The target is an ArnR1-like winged helix-turn-helix domain-containing protein from a Thermoproteota archaeon.

Target sequence: MGMKQEEVKRIILPYSQNELLRKLMELIYENEEFAVLMLIEANEKYGGIKKLGRYASRSTLYRLIFREVVKTNGERRFHLTEKGREVIERNEYREFKRKFRELASMILSAEVPLPRNMSYPRYMIVLAGKGKL

Starting nanobody, numbered sequentially along the chain: QVQLVESGGGLVQPGGSLRLSCAASGFTFSEVFLNWYRQVPGQGLEWVTSITTSGDTYYADSVKGRFTVSRDNPKSTVSLQMNSLKPEDTGVYYCMALRVTDGPSKHWGQGTQVTVSS

Modelled complex:
């Protein structure tokens, strides 16, 4: 689960001129926990992800840590717990990943300009274009 | 050989309708997203609509409610029903097949002209 619908509308308003980009941002911000988990999952083979706080809200990250879905190894690298691995097997998470990949593929193929002041969704789109998500 | 062939373009008055069709061959149709783009004279390509492998549809704001995209996998066709046409819808319409598995690839049709004018 993610931000409230009205808060999401305010955040994405400056970027709403491109329909595909707007829909991807809505997907990400309405599902921030899954978006964070997708980033962590993609980095498990590299020993976890560093500097996740630059890319996700601190409240979202702390909720995942509090619920024991995500852990840190003491070097500011973030990993899935056993409980986190159960979450990423759920149909809701798999559907989120499917929708993200569809929208990201359409955005990249349309060569949609990515505004410089979009951070979190921009990073995820860039990773998808490199085959890392 | 991969081929995409658009048809159904033409001249229509404002408020009229057209149905574009795109026939595909040379690849597994069910594995691709189908997309419509248009090129307005003197401007770049503009995304119009997409339909995914699962049948989810997406539309540009300027056409939502007026255009309907559909696909017929057994016939390997994607169609675009365009209603309530406006002069600003004038352009060359291209279909594009996007394969997202095993390295994304794009395949374009040759385009079909749509002209909306009095």
């Amino acid at each position: 689960m993610g931000m409230k619908q009205e808060e999401v509308k305010r955040i994405i308003l400056p970027y709403s001129q491109n329909e595909l980009l707007r829909k991807l941002m809505e997907l990400i911000y309405e599902n921030e926990e899954f978006a964070v988990l997708m980033l962590i999952e993609a980095n498990e083979k590299y020993g976890g992800i560093k500097k996740l706080g630059r890319y996700a809200s601190r409240s979202t990250l702390y909720r995942l840590i509090f619920r024991e879905v995500v852990k840190t190894n003491g070097e500011r690298r973030f990993h899935l717990t056993e409980k986190g691995r159960e979450v990423i097997e759920r149909n809701e998470y798999r559907e989120f990943k499917r929708k993200f990949r569809e929208l990201a593929s359409m955005i990249l193929s349309a060569e949609v300009p990515l505004p410089r002041n979009m951070s979190y969704p921009r990073y995820m789109i860039v990773l998808a274009g490199k085959g890392k998500l | 050989q991969v081929q995409l062939v658009e048809s159904g373009g033409g001249l229509v008055q404002p408020g009229g309708s057209l149905r574009l069709s795109c026939a595909a061959s040379g690849f597994t149709f069910s594995e691709v997203f189908l997309n419509w783009y248009r090129q307005v004279p003197g401007q770049g390509l503009e995304w119009v609509t997409s339909i995914t492998t699962s049948g989810d549809t997406y539309y540009a704001d300027s056409v939502k409610g007026r255009f309907t995209v559909s696909r017929d996998n057994p016939k390997s066709t994607v169609s675009l029903q365009m209603n309530s046409l406006k002069p600003e819808d004038t352009g060359v319409y291209y279909c594009m097949a996007l394969r997202v598995t095993d390295g994304p690839s794009k395949h374009w049709g040759q385009g079909t002209q749509v002209t909306v004018s009095s």

All structures and binding effects described here are computed predictions, not laboratory measurements.

The F33R variant is predicted to bind far more weakly than the starting design, which serves as the baseline. Phe33, in the binder's CDR1, rests against target Glu102 and Met106. Arginine could in principle pair with the glutamate, but the variant has no reliable docked position. A long, charged side chain may be hard to accommodate beside the methionine.

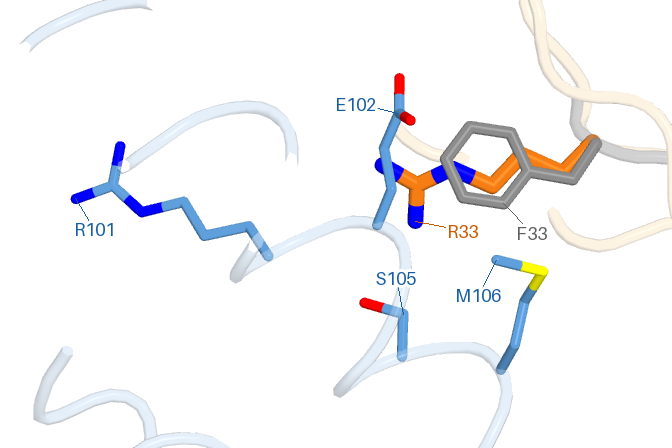
F33R laid onto the earlier pose near target Glu102 and Met106, with the old side chain gray, the new one orange and target residues blue. Here and below, any dashes link polar atoms that lie close in one sampled model; only those that persist from model to model count as bonds in the text.

Given S54L, the variant is expected to fall short of the baseline. Ser54 in CDR2 hydrogen-bonds to target Arg98. Leucine cannot make that side-chain bond, and the binding geometry becomes uncertain, possibly because its nonpolar bulk suits this charged spot poorly.

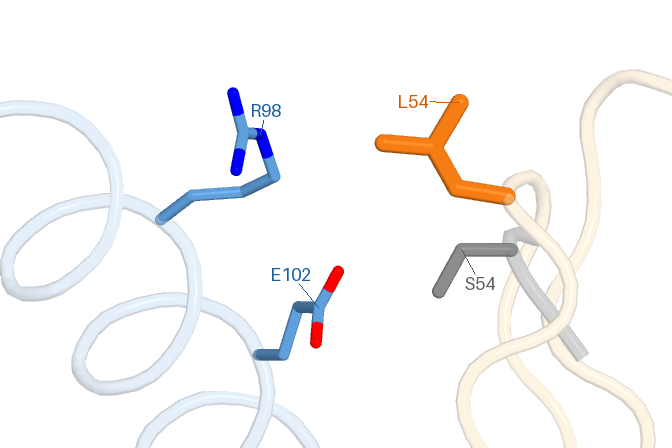
S54L with target Arg98 and Glu102.

If Y58E is made, predicted binding is much poorer. The ring of CDR2 Tyr58 lies against target Leu103 and Met106, whereas the glutamate variant cannot be placed with confidence. Bringing a negative charge to this hydrophobic patch is a likely cost.

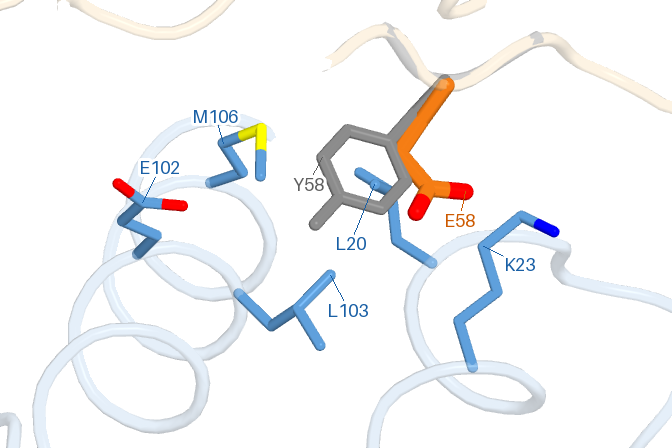
Y58E laid onto the earlier pose, with target Leu20, Lys23, Leu103 and Met106.

With Y58E/L98Q/V100E in place, the modelled binding is far worse than the baseline's. Besides replacing Tyr58, this variant makes two CDR3 residues polar: Leu98, which contacts target Ser109, and Val100, which grazes target Ser105. No dependable complex emerges. Y58E is already very damaging alone, so the result says little about the CDR3 edits.

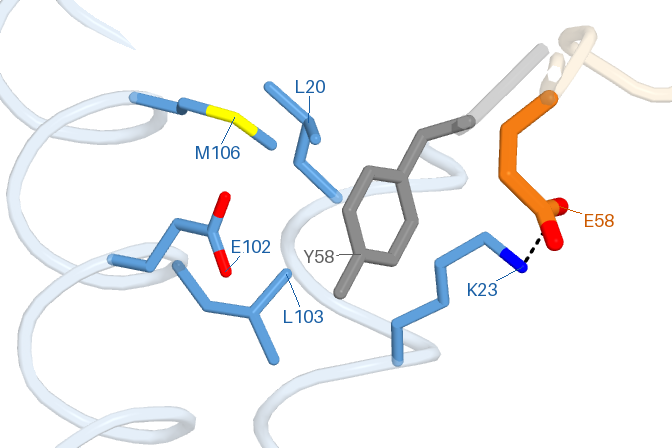
Y58E from the triple variant, with target Leu20, Lys23, Leu103 and Met106.

For S50V/L98E/K106H, the computed binding is much weaker than that of the baseline. There, CDR2 Ser50 lightly touches target Met106, while CDR3 Leu98 and Lys106 both meet target Ser109, the lysine hydrogen-bonding to its backbone. The variant has no well-defined binding mode. Charging position 98 or shortening position 106 could disturb the contact with target Ser109, but the edits cannot be separated.

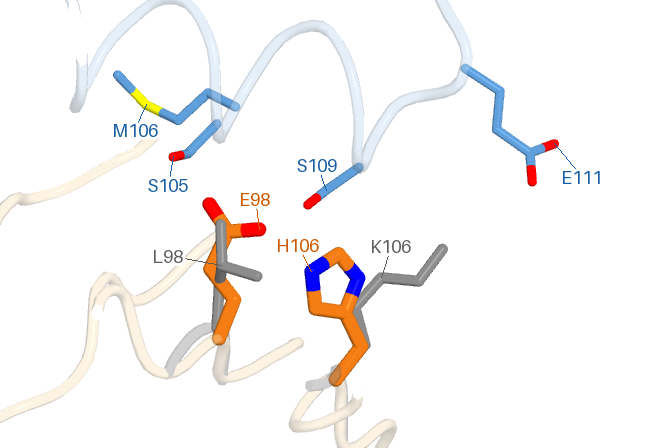
L98E and K106H laid onto the earlier pose, with target Ser105, Met106, Ser109 and Glu111.

Given S54T, the variant is expected to roughly equal the baseline. Threonine gives up the hydrogen bond to target Arg98 and only brushes that residue and target Glu102. Elsewhere, framework Leu45 and Trp108 gain contacts with target Ile11 and Val8, respectively. The serine's bond therefore appears dispensable, or at least replaceable. The starting design remains the baseline.

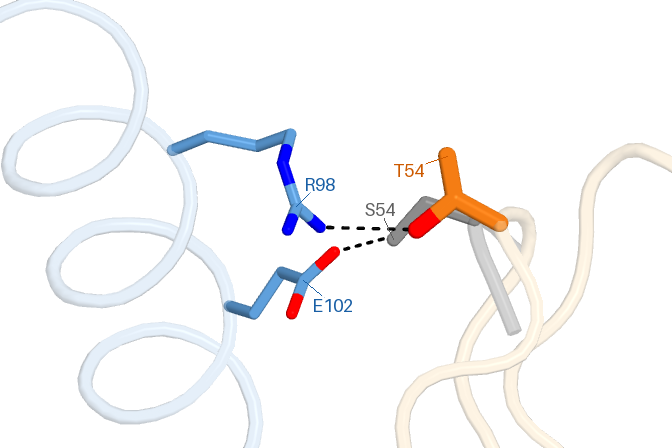
S54T with target Arg98 and Glu102, the old binder laid onto the new pose.

If Y58M is made, binding is predicted to be much poorer. Methionine is hydrophobic, yet it does not stand in for the tyrosine against target Leu103 and Met106, and the docking is unresolved. Nonpolar character alone is evidently insufficient here, and side-chain shape or flexibility may also matter.

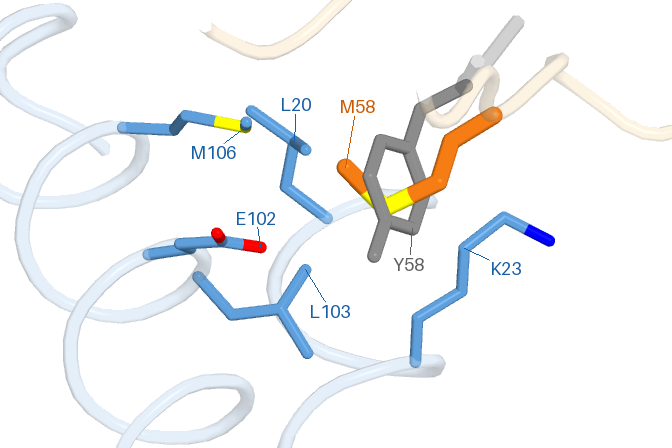
Y58M with target Leu20, Lys23, Leu103 and Met106.

With F33S in place, the binder is predicted to bind better, and this variant becomes the baseline. Serine only skims target Glu102 and Met106, where the phenyl ring made firm contact, and the binder settles differently. Framework Tyr37 gains hydrogen bonds to the backbone of target Ser109 and Ala110, and framework Trp47 reaches target Ala110. Binder Trp47 loses its contact with target Glu19, and binder Ser54 and Asp56 lose their hydrogen bond and salt bridge to target Arg98. The smaller side chain seems to let the framework engage the end of the target helix.

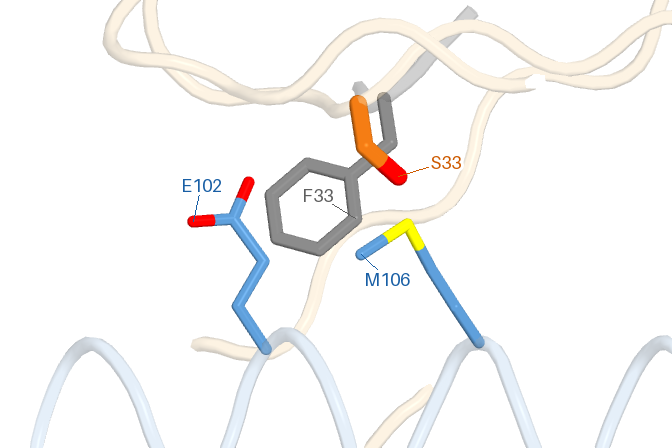
F33S with target Glu102 and Met106.

The S54A/Y58D/L98F variant is predicted to bind far more weakly than the new baseline. In the shifted arrangement, binder Ser54 is marginal, Tyr58 spans target Glu19, Leu20, Lys23 and Leu103, and binder Leu98 lies against target Ser105 and Met106. The variant gives no trustworthy placement. Aspartate near target Glu19 and the leucines is a plausible liability, as is a larger ring against the helix, but neither is tested alone.

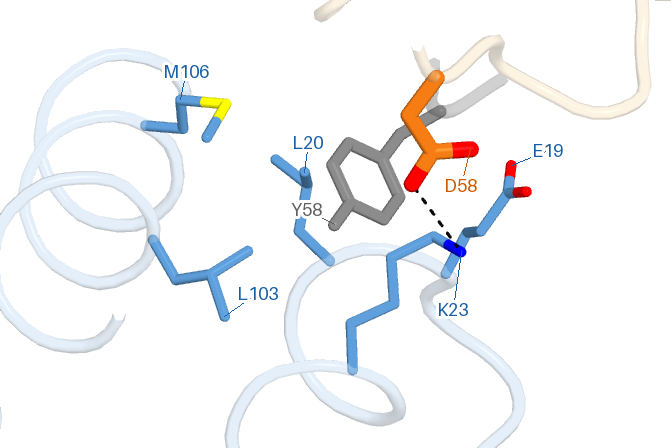
Y58D with target Glu19, Leu20, Lys23, Leu103 and Met106.

Given N35R/S50D/T53R, the variant is expected to fall far short of the baseline. CDR1 Asn35 and CDR2 Ser50 sit at the edge of target Met106. CDR2 Thr53 hydrogen-bonds to target Arg98 and Glu102, using its backbone as well for the glutamate. The edits put charges around the methionine and replace a compact hydroxyl with a long cation near target Arg98. Either change might explain why no clear complex forms in the model.

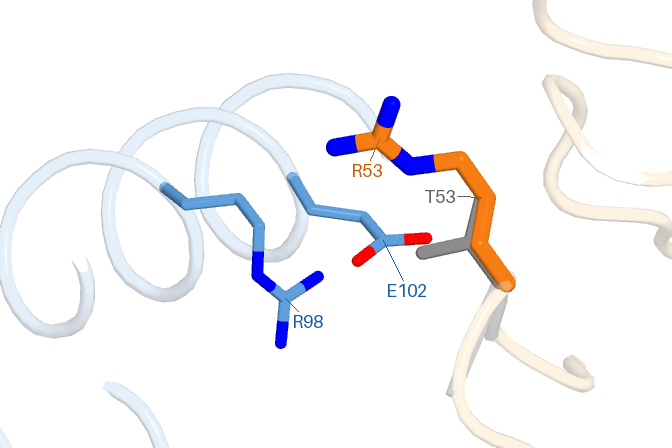
T53R laid onto the earlier pose, with target Arg98 and Glu102.

If S33E/T53P/Y58F is made, computed binding is much poorer. Glutamate at binder position 33 would face the like charge of target Glu102. Proline at 53 removes both the hydroxyl and the backbone NH available for hydrogen bonding, while phenylalanine at 58 keeps the ring and drops only its hydroxyl. The binder's position is left undetermined, and the individual contributions are unknown.

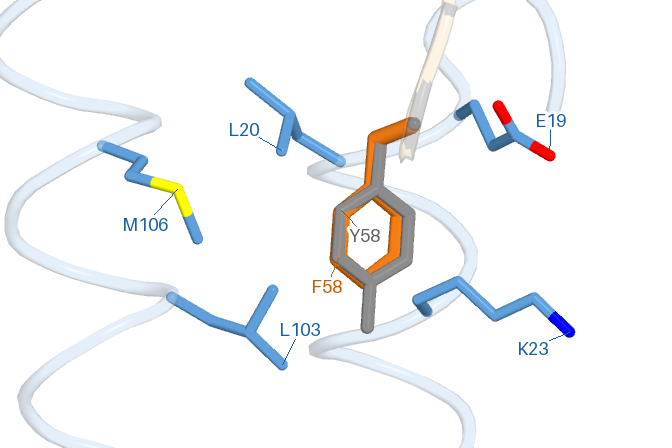
Y58F laid onto the earlier pose, with target Glu19, Leu20, Lys23, Leu103 and Met106.

With S50W in place, the modelled binding is worse than the baseline's. Tryptophan turns a slight touch on target Met106 into contacts with target Leu20, Glu102, Leu103 and Met106, and binder Asn35 also closes on the methionine. However, the binder moves, and its Tyr37 loses the hydrogen bonds to the backbone of target Ser109 and Ala110, along with its packing against the latter. The added bulk apparently buys local contact at the expense of a more valuable framework anchor.

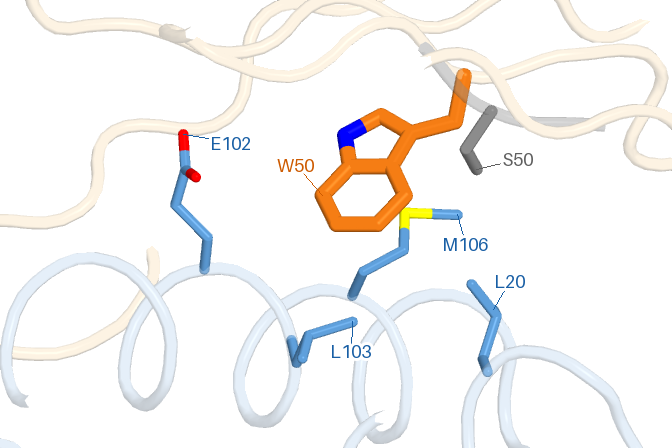
S50W with target Leu20, Glu102, Leu103 and Met106.

For Y58L, predicted binding is stronger than that of the baseline, and the edit is carried forward alongside F33S. Leucine keeps contact with target Glu19 and Lys23 but no longer reaches target Leu20 or Leu103. Binder Ser50 now sits firmly against target Met106, and binder Val100 against target Arg101. A compact, branched side chain may allow closer seating. The contacts do not explain why methionine fared so differently, although it was tried while Phe33 was still present.

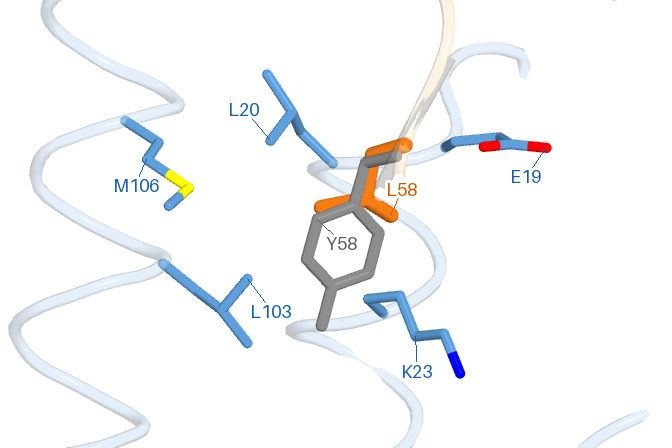
Y58L with target Glu19, Leu20, Lys23, Leu103 and Met106.

Given P104I, the variant is expected to match the baseline. CDR3 Pro104 has only glancing contacts with target Ser105, Ala128, Gly129 and Gly131. Isoleucine instead lies against target Arg101, whose long aliphatic stem can suit a nonpolar neighbor. The exchange brings no clear gain, and the baseline is unchanged.

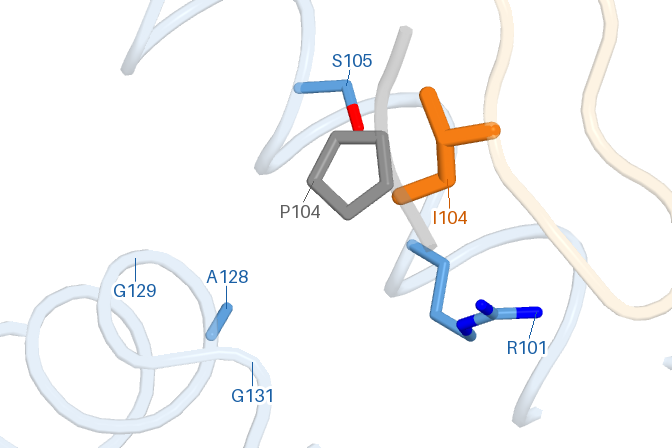
P104I with target Arg101, Ser105, Ala128, Gly129 and Gly131.

If K106N is made, predicted binding is comparable. Binder Lys106 makes only faint contact with target Ser109 in this baseline, and asparagine forms a hydrogen bond to it. A bond that water could equally supply may add little. The lysine is retained.

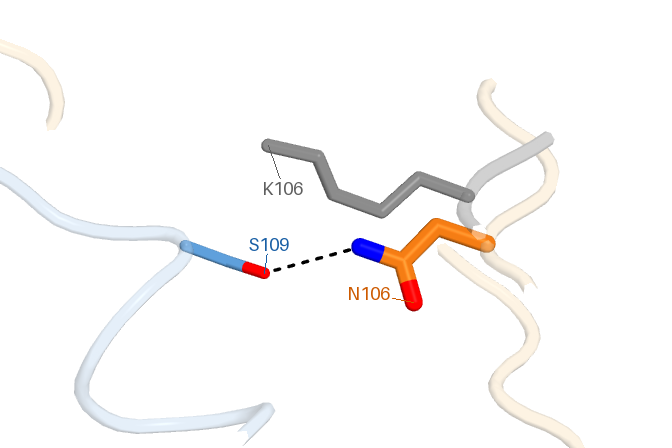
K106N with target Ser109.

With S50G/T53S/L58D in place, the binder is predicted to bind far worse. Glycine loosens the contact with target Met106, while serine at 53 preserves the hydrogen bonds to target Arg98 and Glu102 but loses threonine's packing. Aspartate at 58 leaves target Glu19 and Lys23 to bond with Asn18 and touch Leu20. As the binder shifts, its Tyr37 trades packing against target Ser109 and Ala110 for a hydrogen bond to Ser109, and its Tyr59 loses a backbone bond to target Glu19. New contacts from binder Trp47 to target Ser109 and from binder Asp56 to target Lys23 evidently do not compensate.

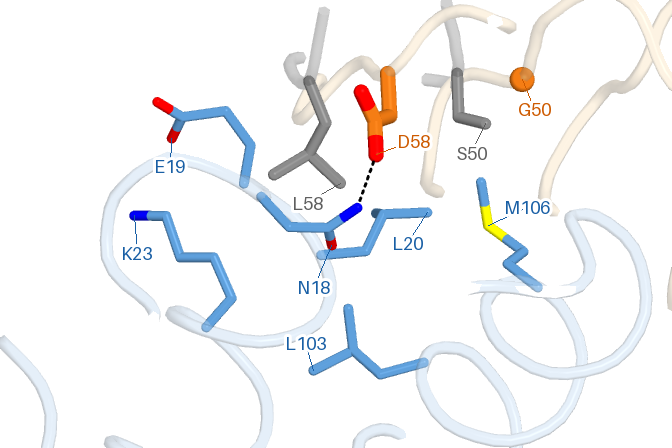
L58D and S50G with target Asn18, Glu19, Leu20, Lys23, Leu103 and Met106.

The S54A/D102Y/P104I variant is predicted to bind more strongly than the baseline and replaces it. Alanine removes a hydrogen bond that binder Ser54 had regained with target Arg98, and Ile104 again meets target Arg101. Position 102 in CDR3 has no persistent target contact as either aspartate or tyrosine. Framework Leu45 gains packing and backbone hydrogen bonding with target Glu111, and Trp47 reaches target Gln17. P104I alone was neutral, so the gain presumably involves the other edits or their combination, perhaps through loop shape or charge. The edited residues' own contacts do not account for it.

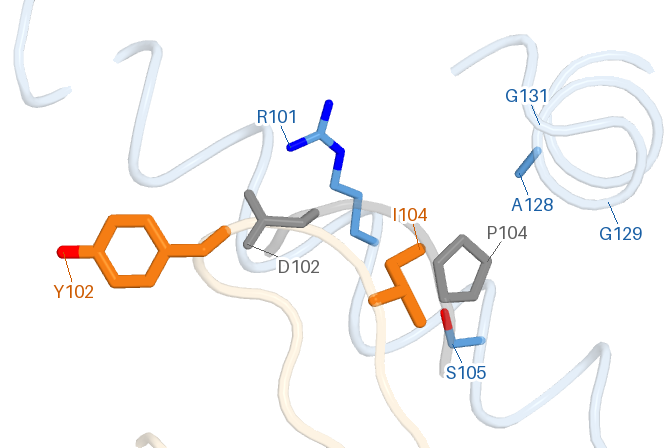
P104I and D102Y with target Arg101, Ser105, Ala128, Gly129 and Gly131.

Given S50Y, the variant is expected to fall far short of the baseline. Binder Ser50 already fits against target Met106, and with tyrosine the model finds no convincing arrangement. Together with the tryptophan result, this suggests there is too little room for an aromatic ring.

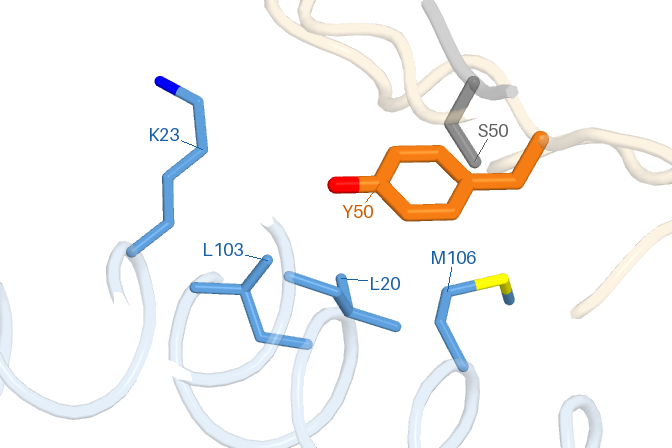
S50Y with target Leu20, Lys23, Leu103 and Met106.

The best design overall carries F33S/S54A/Y58L/D102Y/P104I. It has a confidently modelled interface and is predicted to bind far better than the starting nanobody.

Final sequence: QVQLVESGGGLVQPGGSLRLSCAASGFTFSEVSLNWYRQVPGQGLEWVTSITTAGDTLYADSVKGRFTVSRDNPKSTVSLQMNSLKPEDTGVYYCMALRVTYGISKHWGQGTQVTVSS

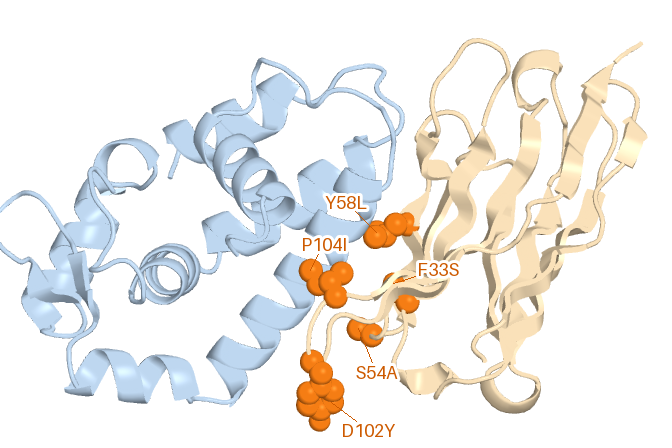
The whole final complex, with the target pale blue, the binder pale orange and side chains that differ from the start shown as orange spheres.

The predictions favor a binder that sits closely along the target helix from Arg98 to Ser109, with small side chains at the center. Binder Ser33 and Thr52 meet target Glu102, while binder Asn35 and Ser50 meet target Met106. At binder position 53, a small hydroxyl residue with a free backbone NH suits target Arg98 and Glu102. Nonpolar Leu98, Val100 and Ile104 in CDR3 cover the same helix around target Arg101, Glu102 and Ser105.

The modelled interface also relies on the framework. At the end of the helix, binder Tyr37 hydrogen-bonds to the backbone of target Met106 and contacts Ser109 and Ala110, while binder Leu45 bonds backbone to backbone with target Glu111. Binder Lys106 and Trp108 flank target Ser109. On the target segment from Ser16 to Lys23, binder Trp47 and a branched, nonpolar Leu58 supply packing, and binder Tyr59, Asp61 and Lys64 supply polar contacts with target Asn18 and Glu19.

The predictions disfavor bulky residues at binder positions 33 and 50, leucine at 54, and acidic residues or methionine at 58. They place little value on a hydrogen bond from position 54 or an added one from 106, and they favor preserving the framework's hold on target Ser109 to Glu111 over adding contacts that displace it.